Nanobody substitutions against the GIY-YIG domain of excinuclease ABC subunit C

The target is the GIY-YIG domain of Gemmata excinuclease ABC subunit C: MPFWNAKGYRFDVGNLPAVGGVYGILNSARSVIYVGRTEDLSRRIGEHRNNRYHCMHRYDPVSIVFEVITTEKERIIRERTLIAEYGPPCNKTC

The starting nanobody, numbered sequentially along its chain, is: QVQLVESGGGLVQAGDSLRLSCAASGRTFSTYYMGWFRQALGKEREFVAVISLSGGSTYYTDSVKGRFTISRDNAKNTVYLQMNSLKPEDTAVYYCARSARRHIVGIPLEENYAYWGQGTQVTVSS

Predicted starting complex, target first:
Amino acid sequence: MPFWNAKGYRFDVGNLPAVGGVYGILNSARSVIYVGRTEDLSRRIGEHRNNRYHCMHRYDPVSIVFEVITTEKERIIRERTLIAEYGPPCNKTC
Amino acid sequence: QVQLVESGGGLVQAGDSLRLSCAASGRTFSTYYMGWFRQALGKEREFVAVISLSGGSTYYTDSVKGRFTISRDNAKNTVYLQMNSLKPEDTAVYYCARSARRHIVGIPLEENYAYWGQGTQVTVSS
Repeated sequence: MPFWNAKGYRFDVGNLPAVGGVYGILNSARSVIYVGRTEDLSRRIGEHRNNRYHCMHRYDPVSIVFEVITTEKERIIRERTLIAEYGPPCNKTC
Repeated sequence: QVQLVESGGGLVQAGDSLRLSCAASGRTFSTYYMGWFRQALGKEREFVAVISLSGGSTYYTDSVKGRFTISRDNAKNTVYLQMNSLKPEDTAVYYCARSARRHIVGIPLEENYAYWGQGTQVTVSS
């Protein structure tokens, strides 16, 4: 199942809410380059912006889409579904 | 070129069923998402349903869940919308659409869909 919410935030400056969820990082062609989960979207995206060694920085991160999910169990399941859906280059086994 | 032609619309009473068909011409029908949107008079066009390229996954807007079923026949290049328990609020022009790419992000967003049919009118009287 693809992302339902398509409202995008800019990767470099977007001010995401401080809530739990799953997210996708998109390039300029709207290809999903990374999928993750977190209990705090605002904090996690800030960490990604500051970690220049993460794989996503090699793939031109431009925007973020996300879904709000309040329980860790549901976030784990949804993250796996989204990784299977898009096959993002930065979600390889490691 | 891709062309989409809808059929099966009409005037029905509340509680009735209709089956819409969308015949696709052109290449690569089986490698794209196919969907249905609808537009009521004076309103924005809204997402109704989408089916994945294999037909293994279907997604619906909340107001039609349990009543509408999307399906596809890749051998016939056709997508269907079975509409049961129709209500007056289902009255709209129904559009068939094909995704621009093999993956979609934001299922209800029209920007995912590059090709559209002319539409078929469904009118549900009380």

All structures and binding effects here are model predictions, and experiments might show something different.

1. What does V105->A do in the binder's CDR3? Result: Predicted binding is much weaker. V105 rests against target F3, L26, V65 and Y86, and with alanine the complex cannot be modelled reliably. Losing two methyl groups probably leaves this hydrophobic patch underfilled. The starting sequence remains the working design.

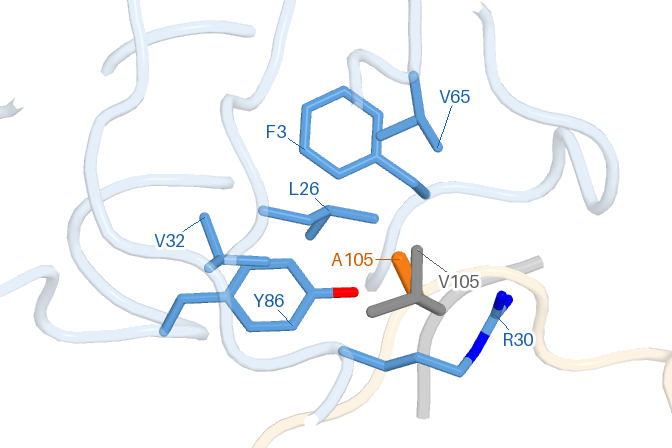
V105->A near target F3, L26, V65 and Y86, with the old side chain gray, the new one orange and target residues blue. Each close-up shows one of several predicted models, with close polar atoms joined by dashes; only those that persist from model to model count as bonds in the text.

2. How does the neighboring CDR3 substitution G106->Q fare? Result: It is predicted to weaken binding. G106 forms a backbone hydrogen bond with the backbone of target F3, while the variant's placement is uncertain. Such a close approach may need glycine's small size or conformational freedom, so glycine stays.

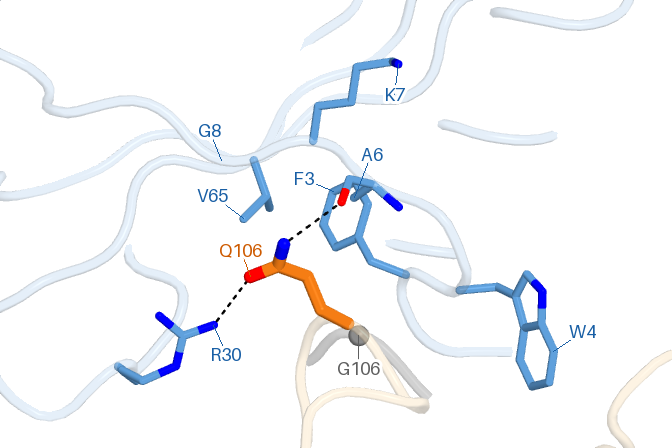
G106->Q with target F3, W4, A6 and V65.

3. What happens with I107->K, also in CDR3? Result: The predicted effect is strongly negative. I107 lies against target P2 and W4 and pairs its backbone with target F3. Lysine yields no dependable binding arrangement, perhaps because a flexible, charged chain suits those rings poorly. The substitution is dropped.

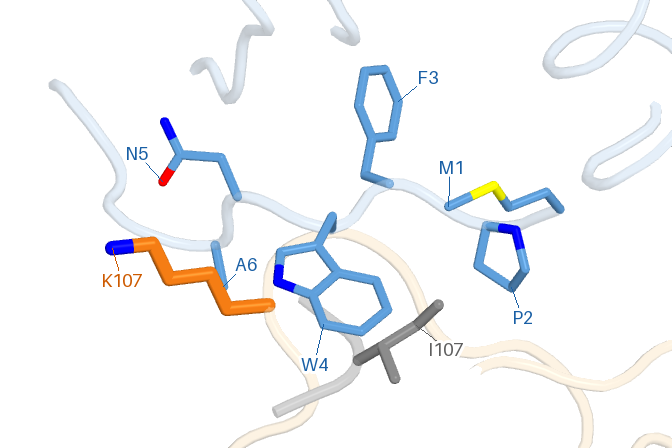
I107->K, laid onto the earlier design's pose, with target P2, F3 and W4.

4. What about I107->L at the same position? Result: This substitution is predicted to impair binding, and its contacts cannot be assigned with confidence. Leucine matches isoleucine in size and hydrophobicity, so shape seems to matter beside target P2 and W4. Isoleucine branches closer to the backbone, which may favor the extended conformation that pairs with target F3. I107 is retained.

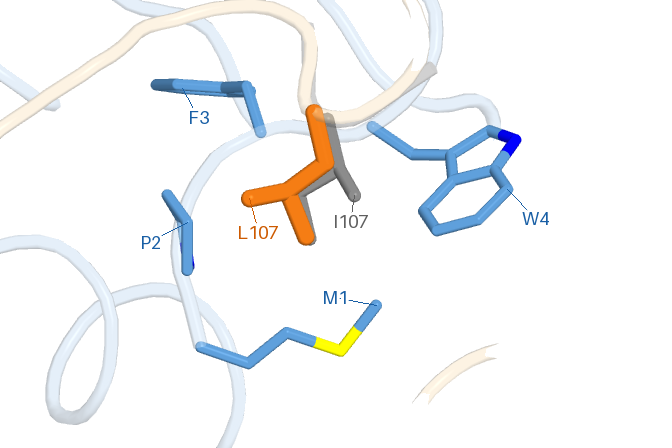
I107->L with target M1, P2, F3 and W4.

5. How does H103->F + I107->L + L109->G, all in CDR3, compare? Result: Predicted binding is far weaker, with no trustworthy model of the complex. In the working design, H103 hydrogen-bonds to the backbone of target E85 and touches target Y86, while L109 touches target A6. Phenylalanine cannot make that side-chain bond, and glycine removes a side chain altogether. I107->L is already unfavorable alone, but the other two cannot be judged separately. None is kept.

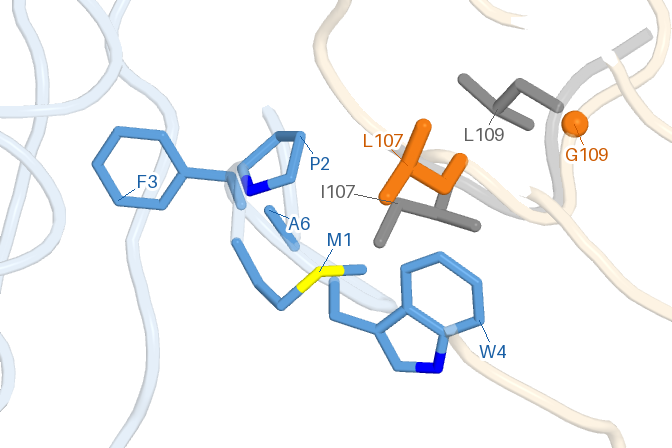
I107->L and L109->G with target P2, F3, W4 and A6.

6. What does Y59->I do in CDR2? Result: Predicted binding is essentially unchanged. Tyrosine touches target M1, P2 and W4, and isoleucine keeps the M1 and W4 contacts. Binder S57 gains contact with target M1, while binder V105 loses target F3. An aromatic ring appears optional here, but the working design stays as it is.

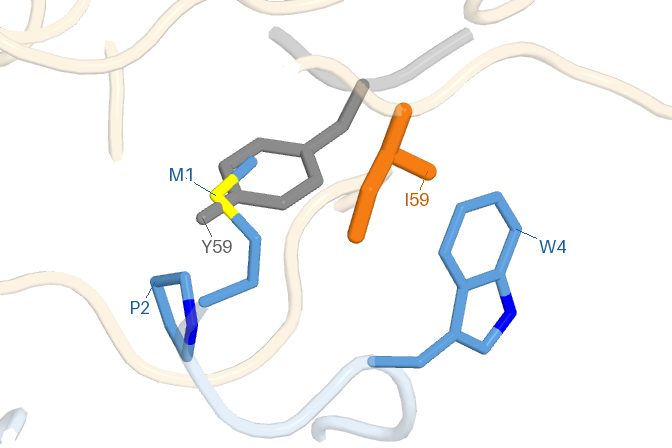
Y59->I with target M1, P2 and W4.

7. What follows from I104->P in CDR3? Result: It is predicted to strengthen binding. Like isoleucine, proline touches target P2 and hydrogen-bonds through its backbone to target Y86. Binder Y33 now leans against target E85, and binder H103 gains a hydrogen bond to that residue. Binder V105 trades target F3 for A6. Proline's ring may hold the loop in a shape that fits the target helix containing E85 and Y86. This becomes the working design.

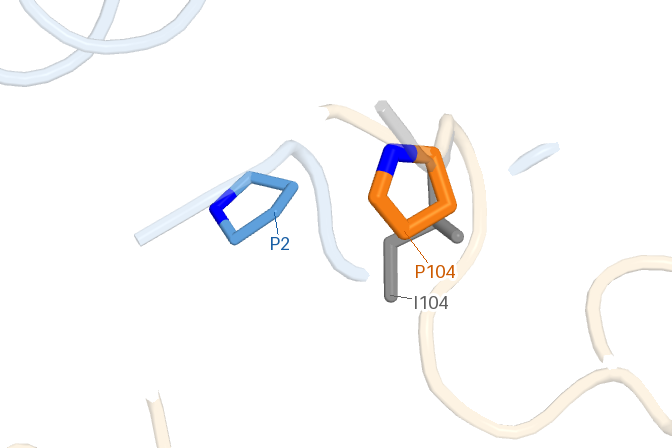
I104->P beside target P2.

8. How does Y33->F in CDR1 fare? Result: Predicted binding is weaker. Y33 touches target P2 and E85 and hydrogen-bonds to E85, whereas phenylalanine retains only the P2 contact. The two side chains differ by just a hydroxyl group, which suggests that its bond to the glutamate is valuable. Y33 stays.

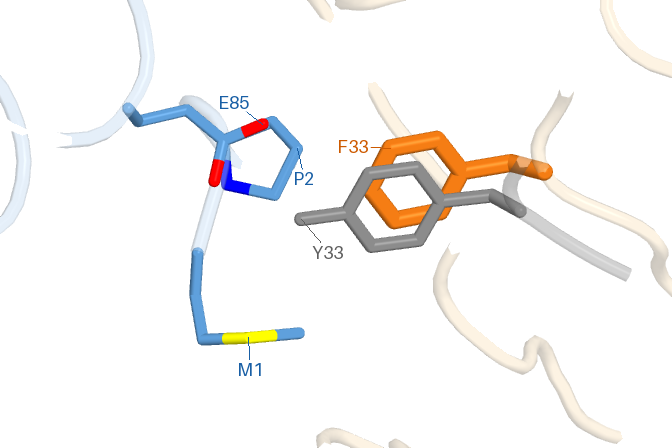
Y33->F with target M1, P2 and E85.

9. What is the effect of L109->F in CDR3? Result: The predicted effect is neutral. Leucine touches target A6, and the larger ring reaches both N5 and A6. Meanwhile binder Y59 loses target M1 and binder V105 loses target A6. The extra bulk seems to redistribute contacts without a net gain, and it is not adopted.

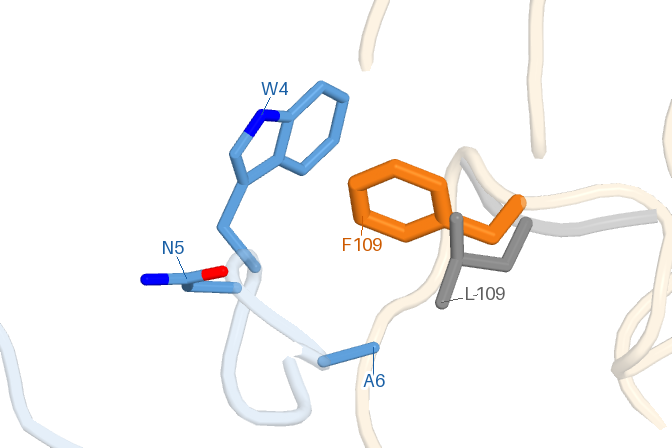
L109->F with target W4, N5 and A6.

10. What does R101->K + P104->R + A114->D do to CDR3? Result: The combination is predicted to impair binding severely, and the nanobody's position becomes uncertain. In the working design, R101 hydrogen-bonds to the backbone of target A29 and R30, P104 meets target P2 and Y86, and A114 has no consistent target contact. Losing arginine's bonding geometry or proline's rigidity could matter, as could the added aspartate, but their effects cannot be separated. All are discarded.

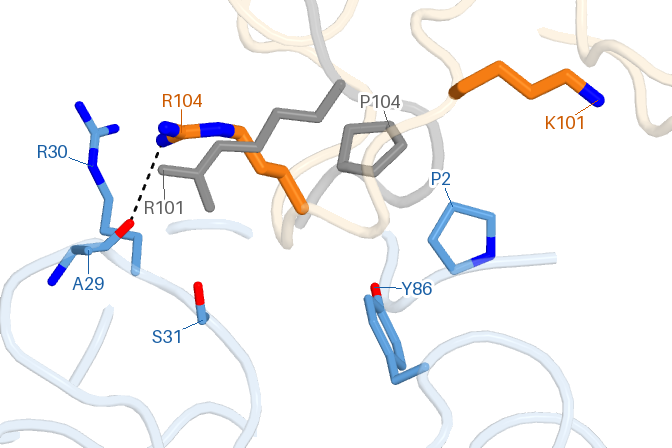
P104->R and R101->K with target P2, A29, R30 and Y86.

11. What happens with S57->R in CDR2? Result: The predicted effect is negative. Serine and arginine both only graze target M1. Elsewhere, binder Y33 loses its close packing with target E85, binder R101 its bond to the backbone of target A29, and binder V105 its contact with target A6. The large, charged side chain may shift the nanobody, though its own contacts do not show how. Serine remains.

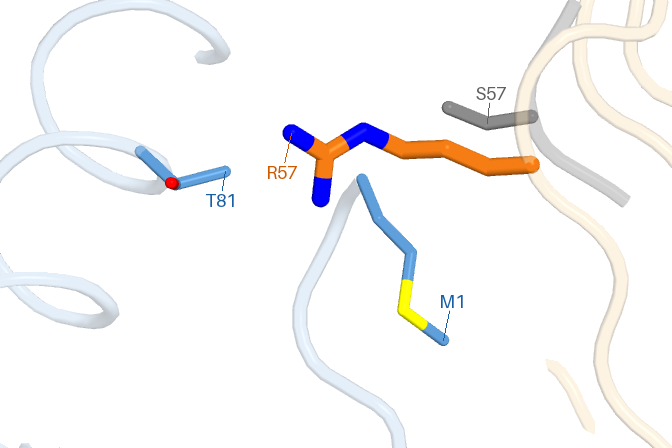
S57->R with target M1 and T81.

12. How does Y59->F in CDR2 compare? Result: Predicted binding is about the same. Tyrosine touches target M1 and W4 in the working design, while phenylalanine holds only W4, and binder V105 loses target A6. Unlike the hydroxyl of binder Y33, this one appears dispensable. The working design is unchanged.

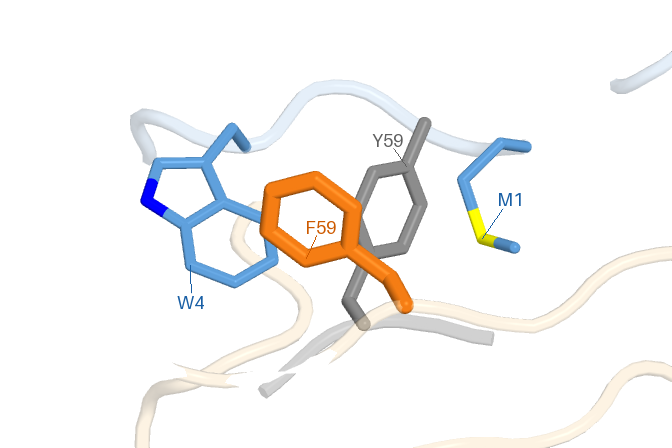
Y59->F with target M1 and W4.

13. And what about Y59->K? Result: This substitution is predicted to improve binding. Lysine keeps the contact with target W4 but gives up M1, and binder L109 loses target A6, so the contacts do not explain the gain. Lysine can lay its carbon chain along a tryptophan ring and place its charge nearby. That might distinguish it from isoleucine and phenylalanine, but it is only an inference. K59 joins the working design.

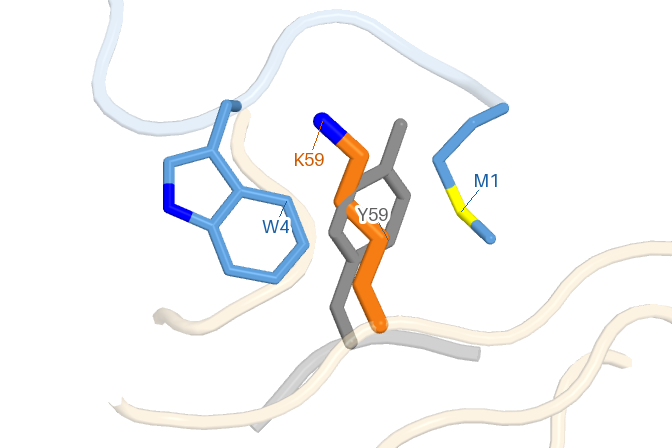
Y59->K with target M1 and W4.

14. What does I107->Y do in CDR3? Result: It is predicted to weaken binding. Tyrosine preserves the contacts with target P2 and W4 and the backbone bond to F3, and it adds packing with target M1 and F3. Binder L109 regains target A6, but binder K59 and framework residue F47 both lose target W4. The bulky ring may disturb how these neighbors surround the tryptophan, despite touching more of the target itself. Isoleucine stays.

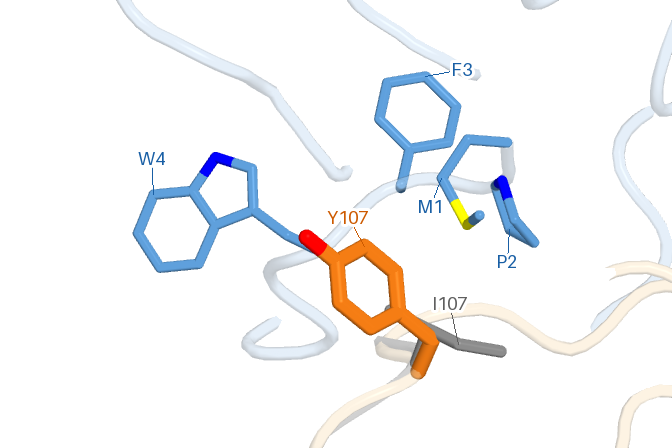
I107->Y with target M1, P2, F3 and W4.

15. How does H103->M + P104->Y + G106->M in CDR3 fare? Result: Predicted binding is much weaker, and no reliable complex emerges. The variant replaces the histidine bonded to target E85, the proline beside target P2 and Y86, and the glycine paired with target F3. Lost hydrogen bonding, a looser loop and crowding are all plausible causes, and none can be singled out. The set is rejected.

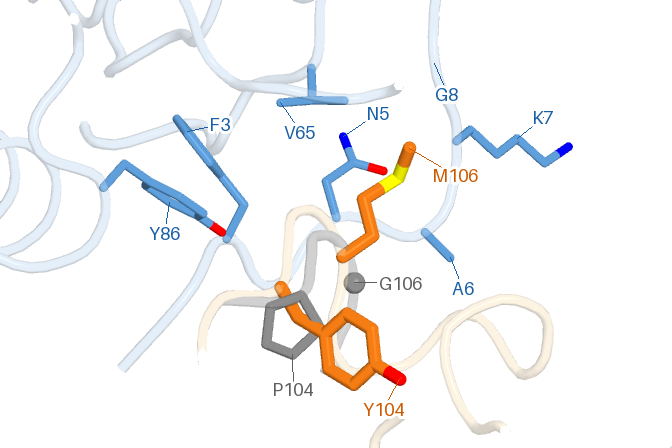
G106->M and P104->Y with target F3, A6, V65 and Y86.

16. What follows from P108->T in CDR3? Result: Predicted binding is stronger. Proline simply rests against target W4. Threonine keeps that contact, bonds to the W4 backbone through both its own backbone and its side chain, and hydrogen-bonds to target N5. Binder S57 gains target M1, while binder F47 loses target W4. Threonine supplies a backbone NH and a hydroxyl that proline lacks, probably extending the pairing along the target's N-terminal segment. T108 enters the working design.

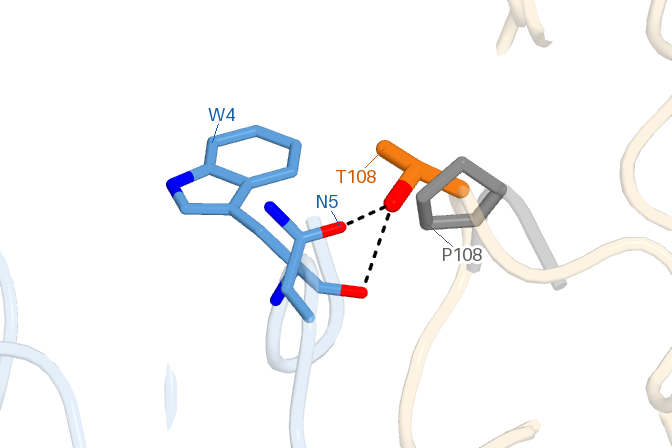
P108->T with target W4 and N5.

17. What does T108->S do at that position? Result: The predicted effect is negligible. Serine keeps the contact with target W4 and both bonds to its backbone. The bond to target N5 disappears, and binder F47 regains target W4. The shared bonds to W4 therefore seem more important than threonine's methyl group or the N5 bond. The working design keeps threonine.

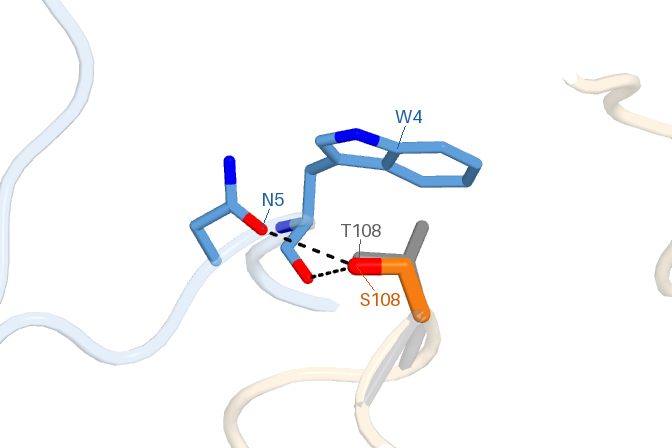
T108->S with target W4 and N5.

18. How does S52->H + T108->S + L109->V, spanning CDR2 and CDR3, compare? Result: The predicted effect is positive. H52, like the serine it replaces, only brushes target M1. S108 keeps the bonds to target W4 but not N5. V109 settles against target N5, whereas leucine only skims W4, N5 and A6. Binder F47 regains target W4, and binder K59 touches target M1 as binder S57 loses it. Since T108->S alone is neutral, the gain presumably involves one or both of the other substitutions. All three are carried forward.

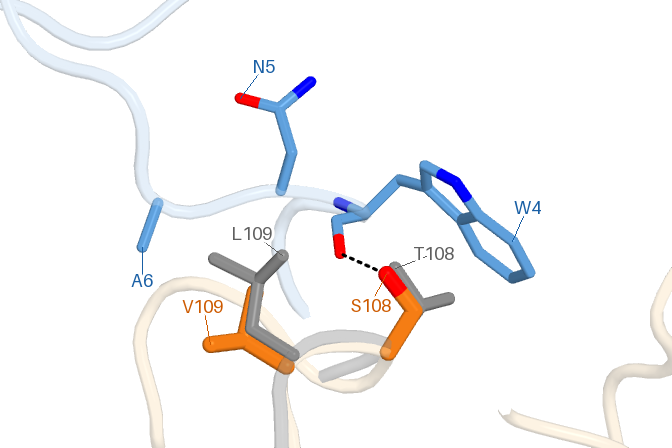
T108->S and L109->V with target W4, N5 and A6.

19. What happens with T58->V in CDR2? Result: Predicted binding is effectively unchanged. Both side chains make only marginal contact with target M1. Exchanging a hydroxyl for a methyl group seems to matter little at this edge of the interface, and threonine remains.

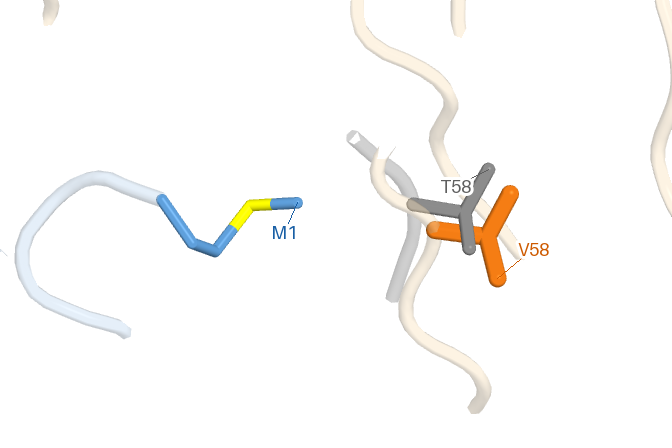
T58->V beside target M1.

The best design overall is variant 18, which differs from the start by S52->H + Y59->K + I104->P + P108->S + L109->V. Its interface is modelled with confidence, and its predicted binding is far stronger than that of the starting nanobody.

Its sequence is: QVQLVESGGGLVQAGDSLRLSCAASGRTFSTYYMGWFRQALGKEREFVAVIHLSGGSTKYTDSVKGRFTISRDNAKNTVYLQMNSLKPEDTAVYYCARSARRHPVGISVEENYAYWGQGTQVTVSS

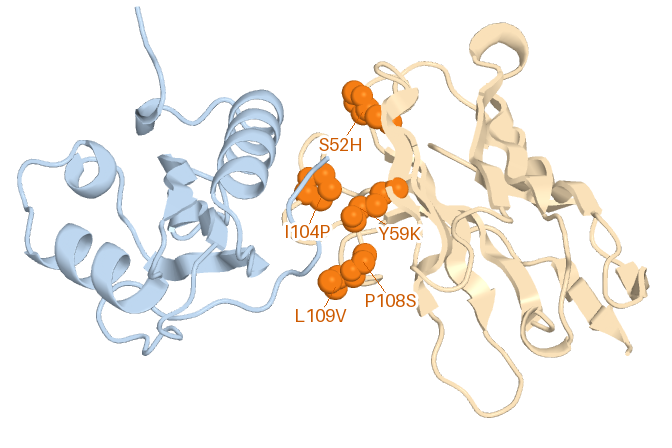
The final complex, with the target pale blue, the binder pale orange and side chains that differ from the start as orange spheres.

The predictions favor a CDR3 that runs along the target's N-terminal segment, pairing its backbone with target F3 and W4 through binder positions 106 to 108. They favor glycine at 106, isoleucine at 107 and a small hydroxyl-bearing residue, serine or threonine, at 108. Next to this stretch, binder V105 covers the hydrophobic patch of target F3, L26, V65 and Y86, and proline is preferred at 104.

At the target helix, the predictions favor hydrogen-bond donors for E85, supplied by binder Y33 and H103, although H103 is only varied in combinations. Beside target W4, lysine is the best residue tried at binder position 59. Binder positions 58 and 109 appear more tolerant.

The predictions argue against shrinking binder V105, enlarging G106, removing the Y33 hydroxyl, placing arginine at 57, or replacing I107 with lysine, leucine or tyrosine. They favor a close fit and well-placed hydrogen bonds over added bulk.